User: What chemical problem does this site on a Nudix hydrolase domain-containing protein from Galdieria pose for a binder?

Reply: The site spreads over helix, strand and loop, and it mixes lysines and acidic residues with a few nonpolar side chains. A binder has to cover that uneven surface while accommodating charges of both signs. All structures and binding effects discussed here are computed, not measured.

User: The target sequence, possibly one domain of the protein, is MEPFLVDERVVFQNYFCIYRRKVKLQQQQHSFDIIGHPNSNFSAALIFPFDTKKKTVTLVKEYHPGDNSFLYGFPGGLFDPKKHTSIVDTAKAELNEEAHWVAKQWYPLTSEQGILQDKYSRNRLHMFLAIDGETIDDYQPRDAEEYIEIVSDVHVHTLPRWVYEGKMALPSSCLVWLGLEKLKEMGWIEM

The starting design, a 64-residue minibinder, is SRKELSRLYLRLKKLAAQYVEAAYLAKQSGDEATSELFRAKAESTEREMDVVVERIIEAKEEEQ

The predicted pose of the binder on its target:
Amino acid sequence: MEPFLVDERVVFQNYFCIYRRKVKLQQQQHSFDIIGHPNSNFSAALIFPFDTKKKTVTLVKEYHPGDNSFLYGFPGGLFDPKKHTSIVDTAKAELNEEAHWVAKQWYPLTSEQGILQDKYSRNRLHMFLAIDGETIDDYQPRDAEEYIEIVSDVHVHTLPRWVYEGKMALPSSCLVWLGLEKLKEMGWIEM
Amino acid sequence: SRKELSRLYLRLKKLAAQYVEAAYLAKQSGDEATSELFRAKAESTEREMDVVVERIIEAKEEEQ
């Protein structure tokens, strides 16, 4: 049975928004509070930057306000409709800005729809594999709120352990497995 | 040189972002034709960036 949207309104609005939805499910009404990032058109990208020769990935370590800690993760960022024509162009820009990388070959690891961030979110994540990349000089300054350390030369077989140990947030943990599966499919690694 | 190619990449990235912003502003004012023109220019610039990336990678390989 398709859910029927009865009403939706913004109940909190700042950097992110909380929407209160009334939904009719199986002839009963329910109310849900859901979160979104409207300025990014509810979209973000994450990139698995793989070096085929070394069998390594470039990660970042950055502050996570929700955990008040520094966690490992993949380079990524929010779609910006004022700067980028598409989510893949956001991915390319964020890879350059956060990891000082550019890459020749890009493969989507999610459909164009992306994947829902979590049960109570409108935000969707678009995940990519980037290969045949190189570092370049970074001439763009980072925002002061971005306390990011580049973590180079992480061997890909280390990643499952880091997921198990809780060193990565859920989006990056998901990308570990999507990236490893794609690399195995392409013949770059053996699992 | 790789340094010159890296500078070109960054200039094209800035130019592409400027075209996207112009398209965004034109759309807000209801000028769809101008918006589509700037969007096409942004997409063309992004393709040029892809070519420059390929050259950067080739230059790095030749240095090894």
């Amino acid at each position: 049975m398709e859910p029927f949207l009865v009403d939706e309104r913004v109940v909190f609005q700042n950097y992110f928004c909380i929407y209160r939805r009334k939904v009719k499910l199986q002839q009963q009404q329910h109310s849900f509070d859901i979160i979104g990032h409207p300025n990014s058109n509810f979209s973000a990208a994450l990139i698995f930057p793989f070096d085929t020769k070394k069998k390594t990935v470039t990660l970042v370590k950055e502050y996570h306000p929700g955990d008040n800690s520094f966690l490992y993760g993949f380079p990524g960022g929010l779609f910006d409709p004022k700067k980028h024509t598409s989510i893949v162009d956001t991915a390319k820009a964020e890879l350059n800005e956060e990891a000082h990388w550019v890459a020749k070959q890009w493969y989507p690891l999610t459909s164009e729809q992306g994947i829902l961030q979590d049960k109570y979110s409108r935000n969707r994540l678009h995940m990519f594999l980037a290969i045949d990349g190189e570092t370049i000089d970074d001439y763009q300054p980072r925002d002061a709120e971005e306390y990011i350390e580049i973590v180079s030369d992480v061997h890909v077989h280390t990643l499952p352990r880091w997921v198990y140990e809780g060193k990565m947030a859920l989006p990056s943990s998901c990308l570990v497995w999507l990236g490893l599966e794609k690399l195995k499919e392409m013949g770059w690694i053996e699992m | 040189s790789r340094k010159e190619l890296s500078r070109l990449y960054l200039r094209l990235k800035k130019l592409a972002a400027q075209y996207v912003e112009a398209a965004y502003l034109a759309k807000q004012s209801g000028d769809e034709a101008t918006s589509e023109l700037f969007r096409a220019k942004a997409e063309s610039t992004e393709r040029e960036m892809d070519v420059v990336v390929e050259r950067i990678i080739e230059a790095k390989e030749e240095e090894q």

How do they meet?

Reply: The binder uses two helices. On the first, Y9 rests against target N96, V102 and I136, K13 pairs with target E97, and V20 meets the target's K82–H84 loop. On the second, D50 pairs with target K92, while V53 and I57 cover the target strand from V102 to K104. Every substitution is in the binder, and each variant is compared with the parent sequence, meaning the best design so far.

User: What is the expected affinity change for V20L?

Reply: A decrease, so the parent stays. Leucine keeps valine's contacts with target K82, K83 and H84 and also reaches T85. However, binder E21 loses its backbone hydrogen bond to K82, and binder R39 no longer lies against T85. The longer side chain may nudge the helix away from this loop.

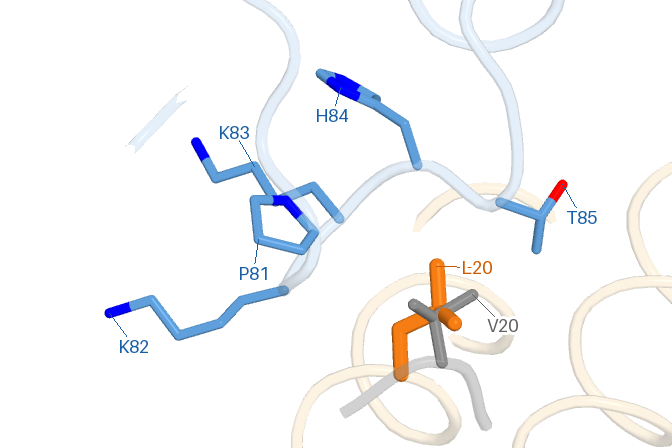
V20L beside target P81 to T85, with the old side chain gray, the new one orange and target residues blue. Here and below, any dashes link polar atoms that lie close in one sampled model; only those that persist from model to model count as bonds in the text.

User: Is it correct to say that K3F outperforms the parent in binding?

Reply: No, predicted performance is on par, and K3 stays. The lysine has no steady target contact, and phenylalanine only grazes target D138. Binder S6 gains contact with target I136, to no evident benefit.

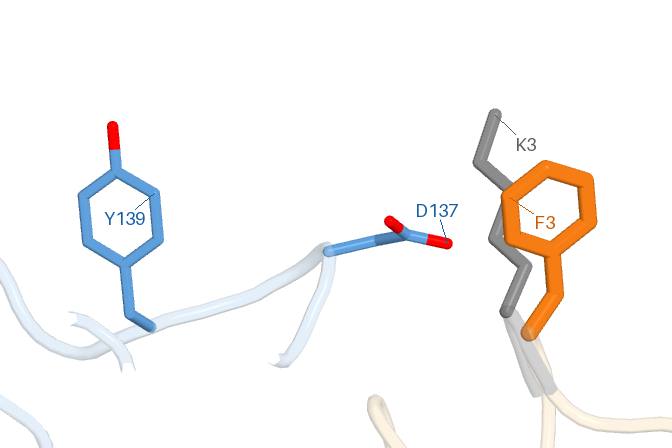
K3F with target D137 and Y139.

User: Pick the word for R39L's binding: stronger or weaker?

Reply: Weaker, by prediction, so it is dropped. Arginine lies against target T85 and hydrogen-bonds to its backbone. Leucine cannot make that bond and hardly reaches the threonine, so it probably gives up the grip with nothing in exchange.

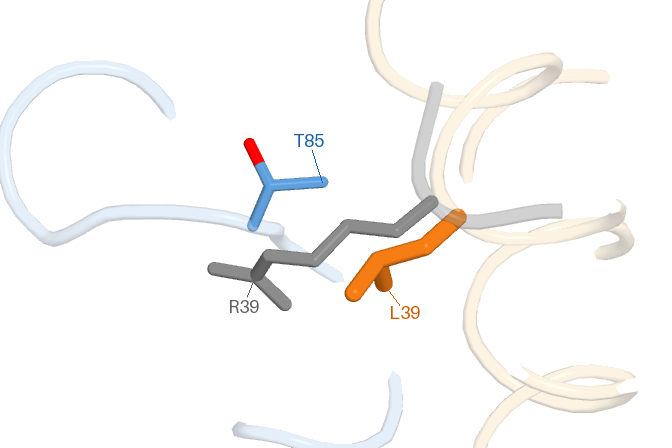
R39L with target T85.

User: What affinity change is expected from E43R?

Reply: None to speak of, and the parent is kept. Glutamate and arginine both rest against target T85. That neighbor is uncharged, which may be why reversing the charge matters so little.

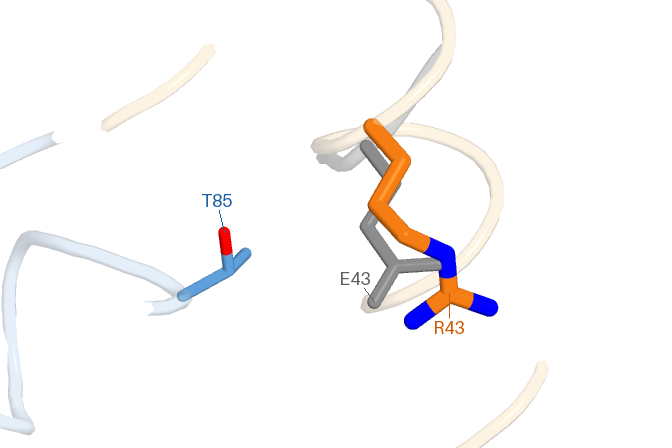
E43R with target T85.

User: Does Y9F+E21A+V53Y+E54V outperform the parent?

Reply: No, it is predicted to underperform by a wide margin and is discarded. In the parent, Y9 contacts target N96, V102 and I136, E21 bonds to the K82 backbone, V53 covers V102 and A103, and E54 brushes K104. The variant cannot be placed reliably on the target, so its contacts are unknown and no single substitution can be blamed.

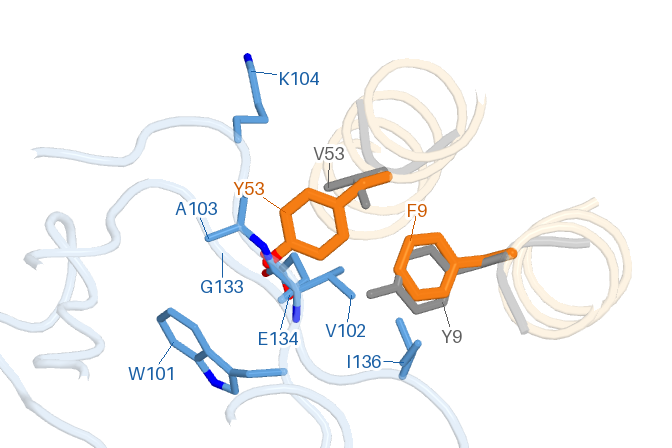
V53Y and Y9F, laid onto the parent's pose, with target W101 to K104, G133, E134 and I136.

User: Stronger or weaker for K3V+A17Q+Y24T+D50Y?

Reply: Much weaker in the model, so none carries forward. V3 only skims target D137, while Q17 and T24 keep their predecessors' contacts with target K83 and K82. Y50 touches and hydrogen-bonds to target K92 but gives up aspartate's salt bridge. Losing that charge pair is a plausible cost, though the substitutions are not separated here.

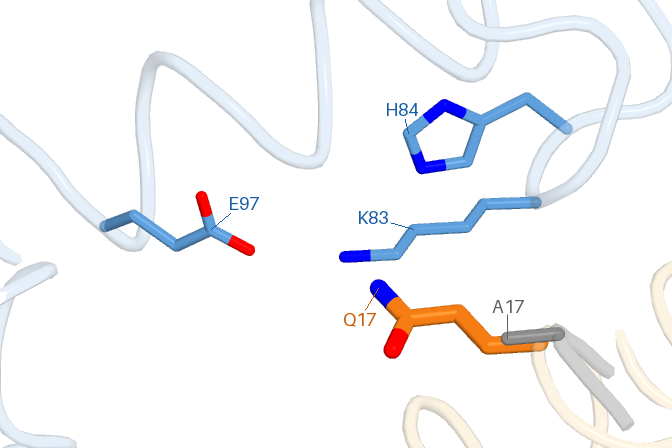
A17Q with target K83, H84 and E97.

User: What is the expected affinity change for M49R?

Reply: An increase, and this variant becomes the parent. Methionine has no lasting target contact, whereas arginine forms a salt bridge with target D89. That pairing seems to outweigh both the nearby positive charge of target K92 and the loss of binder K60's bridge to target E134.

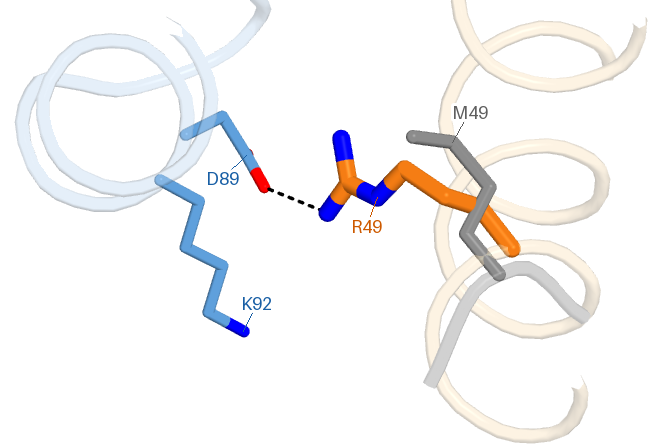
M49R with target D89 and K92.

User: Is it correct that A16Q+V20F+E21R+E43K outperforms this parent?

Reply: No, its predicted binding is far poorer, and it is set aside. The parent's A16, V20 and E21 face the target's K82–H84 loop, and E43 meets T85. No trustworthy pose emerges for the variant. Crowding by F20 would fit the V20L result, but any of the substitutions could contribute.

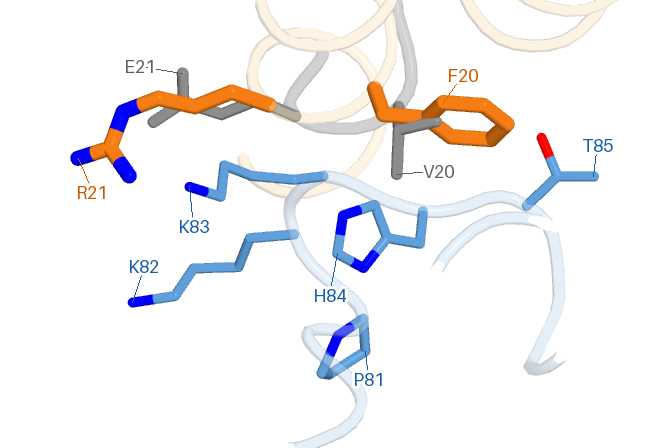
V20F and E21R with target P81 to T85.

User: Which word fits I57R, stronger or weaker?

Reply: Weaker, with a large predicted drop, so I57 stays. Isoleucine sits against target A103 and K104. Arginine leaves them and touches target E134 without forming a salt bridge. Binder K60 regains its bridge, but S6, L10 and E54 all lose contacts. A compact nonpolar side chain here probably helps seat both helices.

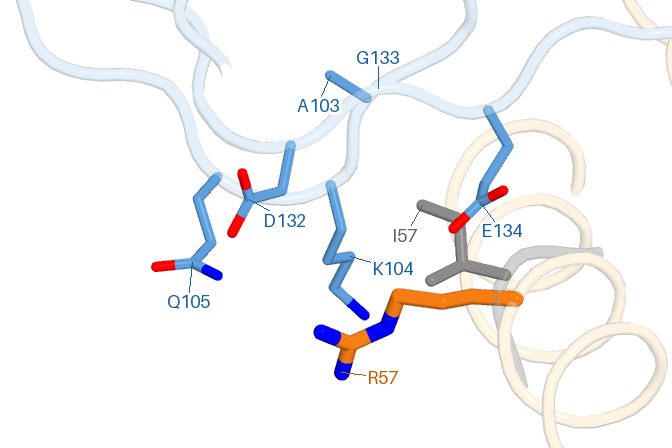
I57R with target A103, K104, Q105, D132, G133 and E134.

User: How is R2Y expected to change affinity?

Reply: Hardly at all, and R2 remains. Arginine just brushes target T135, while tyrosine leans on I136 and hydrogen-bonds to the D137 backbone. The contacts do not explain why this brings no gain.

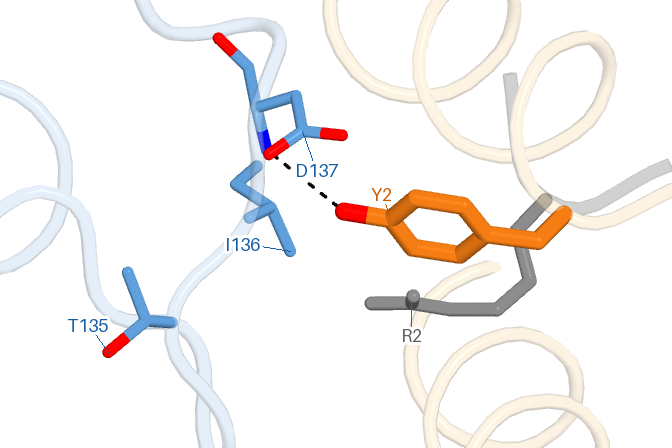
R2Y with target T135, I136 and D137.

User: Would it be correct to say E54Q outperforms the parent?

Reply: No, it underperforms in the prediction and is not kept. Both side chains lie against target K104, but glutamine lacks the negative charge, which may attract the lysine even without a salt bridge. Elsewhere, binder K60 regains its bridge to target E134, and S6 loses contact with target D138.

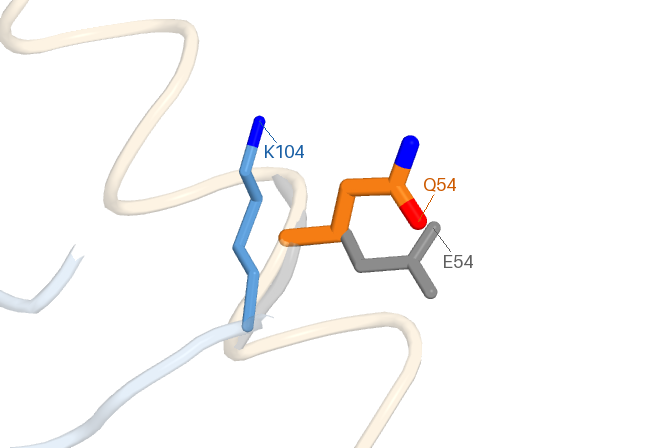
E54Q with target K104.

User: Is K3R's binding stronger or weaker?

Reply: Neither; the two are predicted to be about equal, so the parent stands. Like lysine, arginine only grazes target D138, preserving the charge without forming a pair. Binder E43 and E46 lose some contact with target T85 and D89, at no apparent cost.

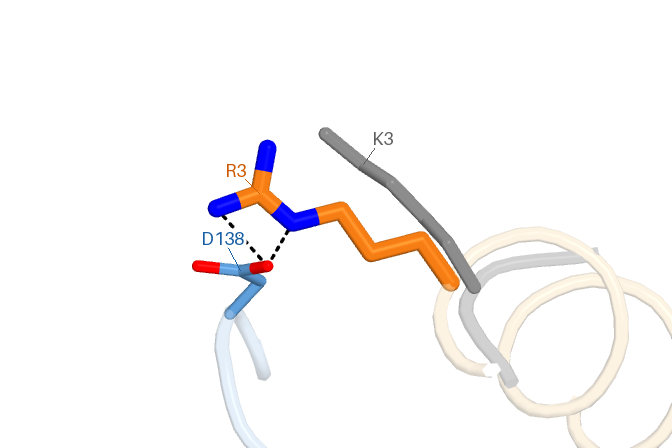
K3R with target D138.

User: What is the expected affinity change for E46N?

Reply: An increase, making this the new parent. Glutamate hydrogen-bonds to target T85 but holds its negative charge close to target D89. Neutral asparagine keeps the bond to T85 and adds one to D89, likely turning a repulsion into an attraction. Binder Y24 also gains contact with target P81.

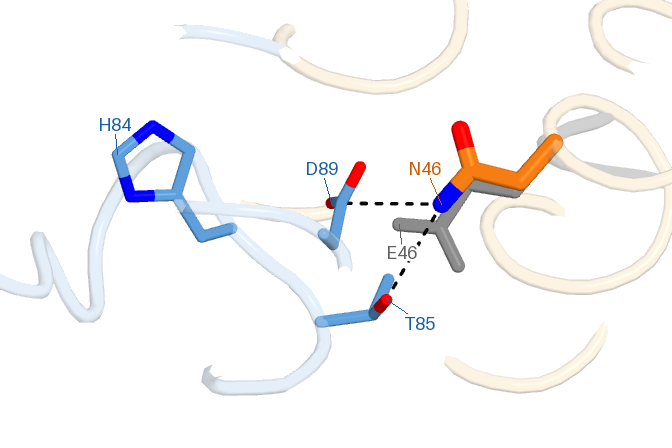
E46N with target H84, T85 and D89.

User: Does R49Y outperform that parent?

Reply: No, it is predicted to fall far short, and R49 stays. Tyrosine gives up the salt bridge to target D89 and scarcely reaches V102. Binder K13 shifts to D89, abandoning its bonds to target N96 and E97. Arginine may therefore both satisfy D89 and leave K13 with its usual partners.

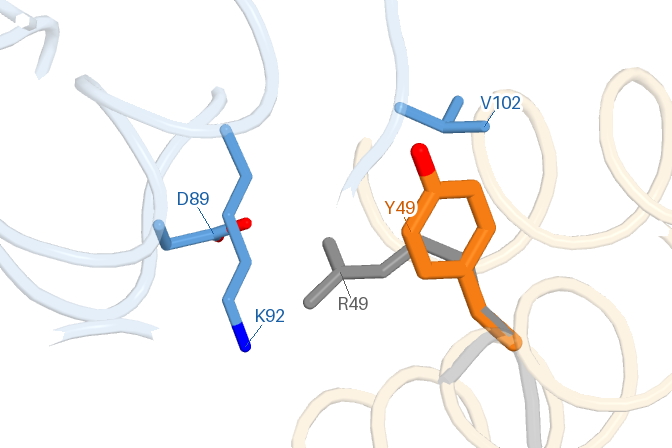
R49Y with target D89, K92 and V102.

User: Pick the word for K3R+L10Y+R39F+E61R: stronger or weaker?

Reply: Stronger, as modelled, and the whole set enters the parent sequence. R3 now forms a salt bridge with target D138. L10 touches target D138, Y139 and Q140, whereas Y10 lies against N96, I136 and Y139 and hydrogen-bonds to N96. F39 trades arginine's backbone hydrogen bond for packing against target T85.

E61 sits near the like charge of target D132, while R61 forms salt bridges with D132 and E134, despite nearby K104. Binder R2 also pairs with target D137. Better charge matching plausibly helps, but no substitution can take the credit, and K3R alone makes little difference in the earlier parent.

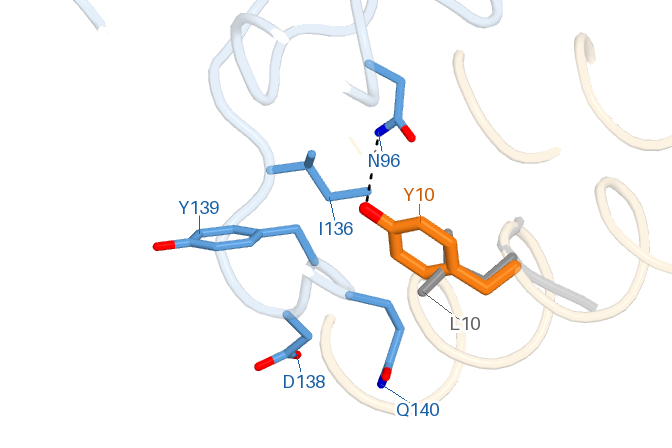
L10Y with target N96, I136, D138, Y139 and Q140.

User: What affinity change is expected for V53F?

Reply: A large decrease, so V53 stays. Valine rests on target V102, and phenylalanine extends to K104 and E134 as well. Yet binder Y9, K13 and I57 lose contact with target N96, E97 and V102, respectively. The ring probably wedges the surfaces apart, which would also fit the poor result for the variant containing V53Y.

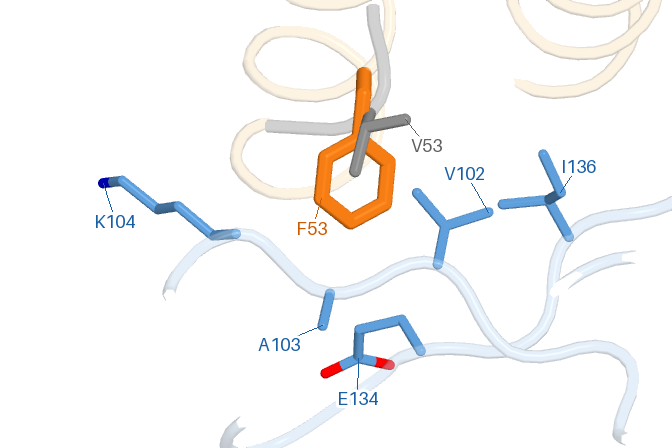
V53F with target V102, A103, K104, E134 and I136.

User: Which design is best overall?

Reply: The one carrying K3R+L10Y+R39F+E46N+M49R+E61R. It has a confidently modelled interface and is predicted to bind far better than the starting design.

Its sequence is SRRELSRLYYRLKKLAAQYVEAAYLAKQSGDEATSELFFAKAESTNRERDVVVERIIEAKREEQ

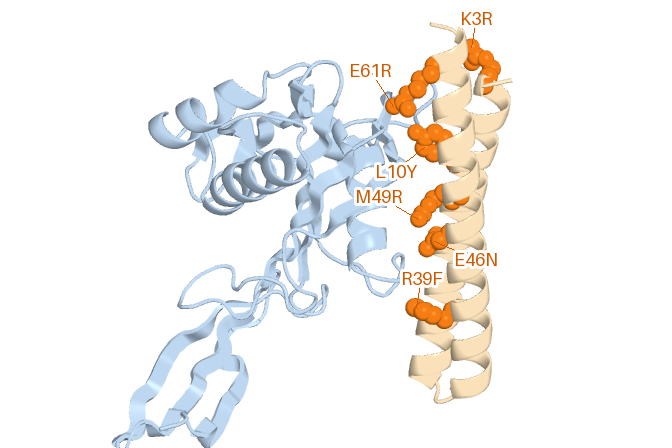
The whole final complex, with the target pale blue, the binder pale orange and side chains that differ from the start as orange spheres.

User: So what does this target want from a binder?

Reply: The predictions favor modest nonpolar side chains at the close contacts: binder V20 against the target's K82–H84 loop, and V53 and I57 against its V102–K104 strand. Binder Y9, Y10 and K13 gather around target N96, with K13 also pairing with E97.

Around these, they favor complementary polar groups. Target D89 suits arginine at binder position 49 and a neutral hydrogen-bonding amide at 46, while binder D50 and E54 face target K92 and K104. In the best design, binder R2, R3, K60 and R61 meet the acidic target stretch from D132 to D138, though their individual worth is unresolved. Positions 2, 3 and 43 tolerate the single changes tried, and position 39 appears to need a side chain that reaches target T85.

The predictions argue against extra bulk at binder positions 20 and 53, arginine at 57, an acid beside target D89, and removing the charge at 49 or 54. A larger side chain that touches more of the target can still be a poor trade when its neighbors lose their hold.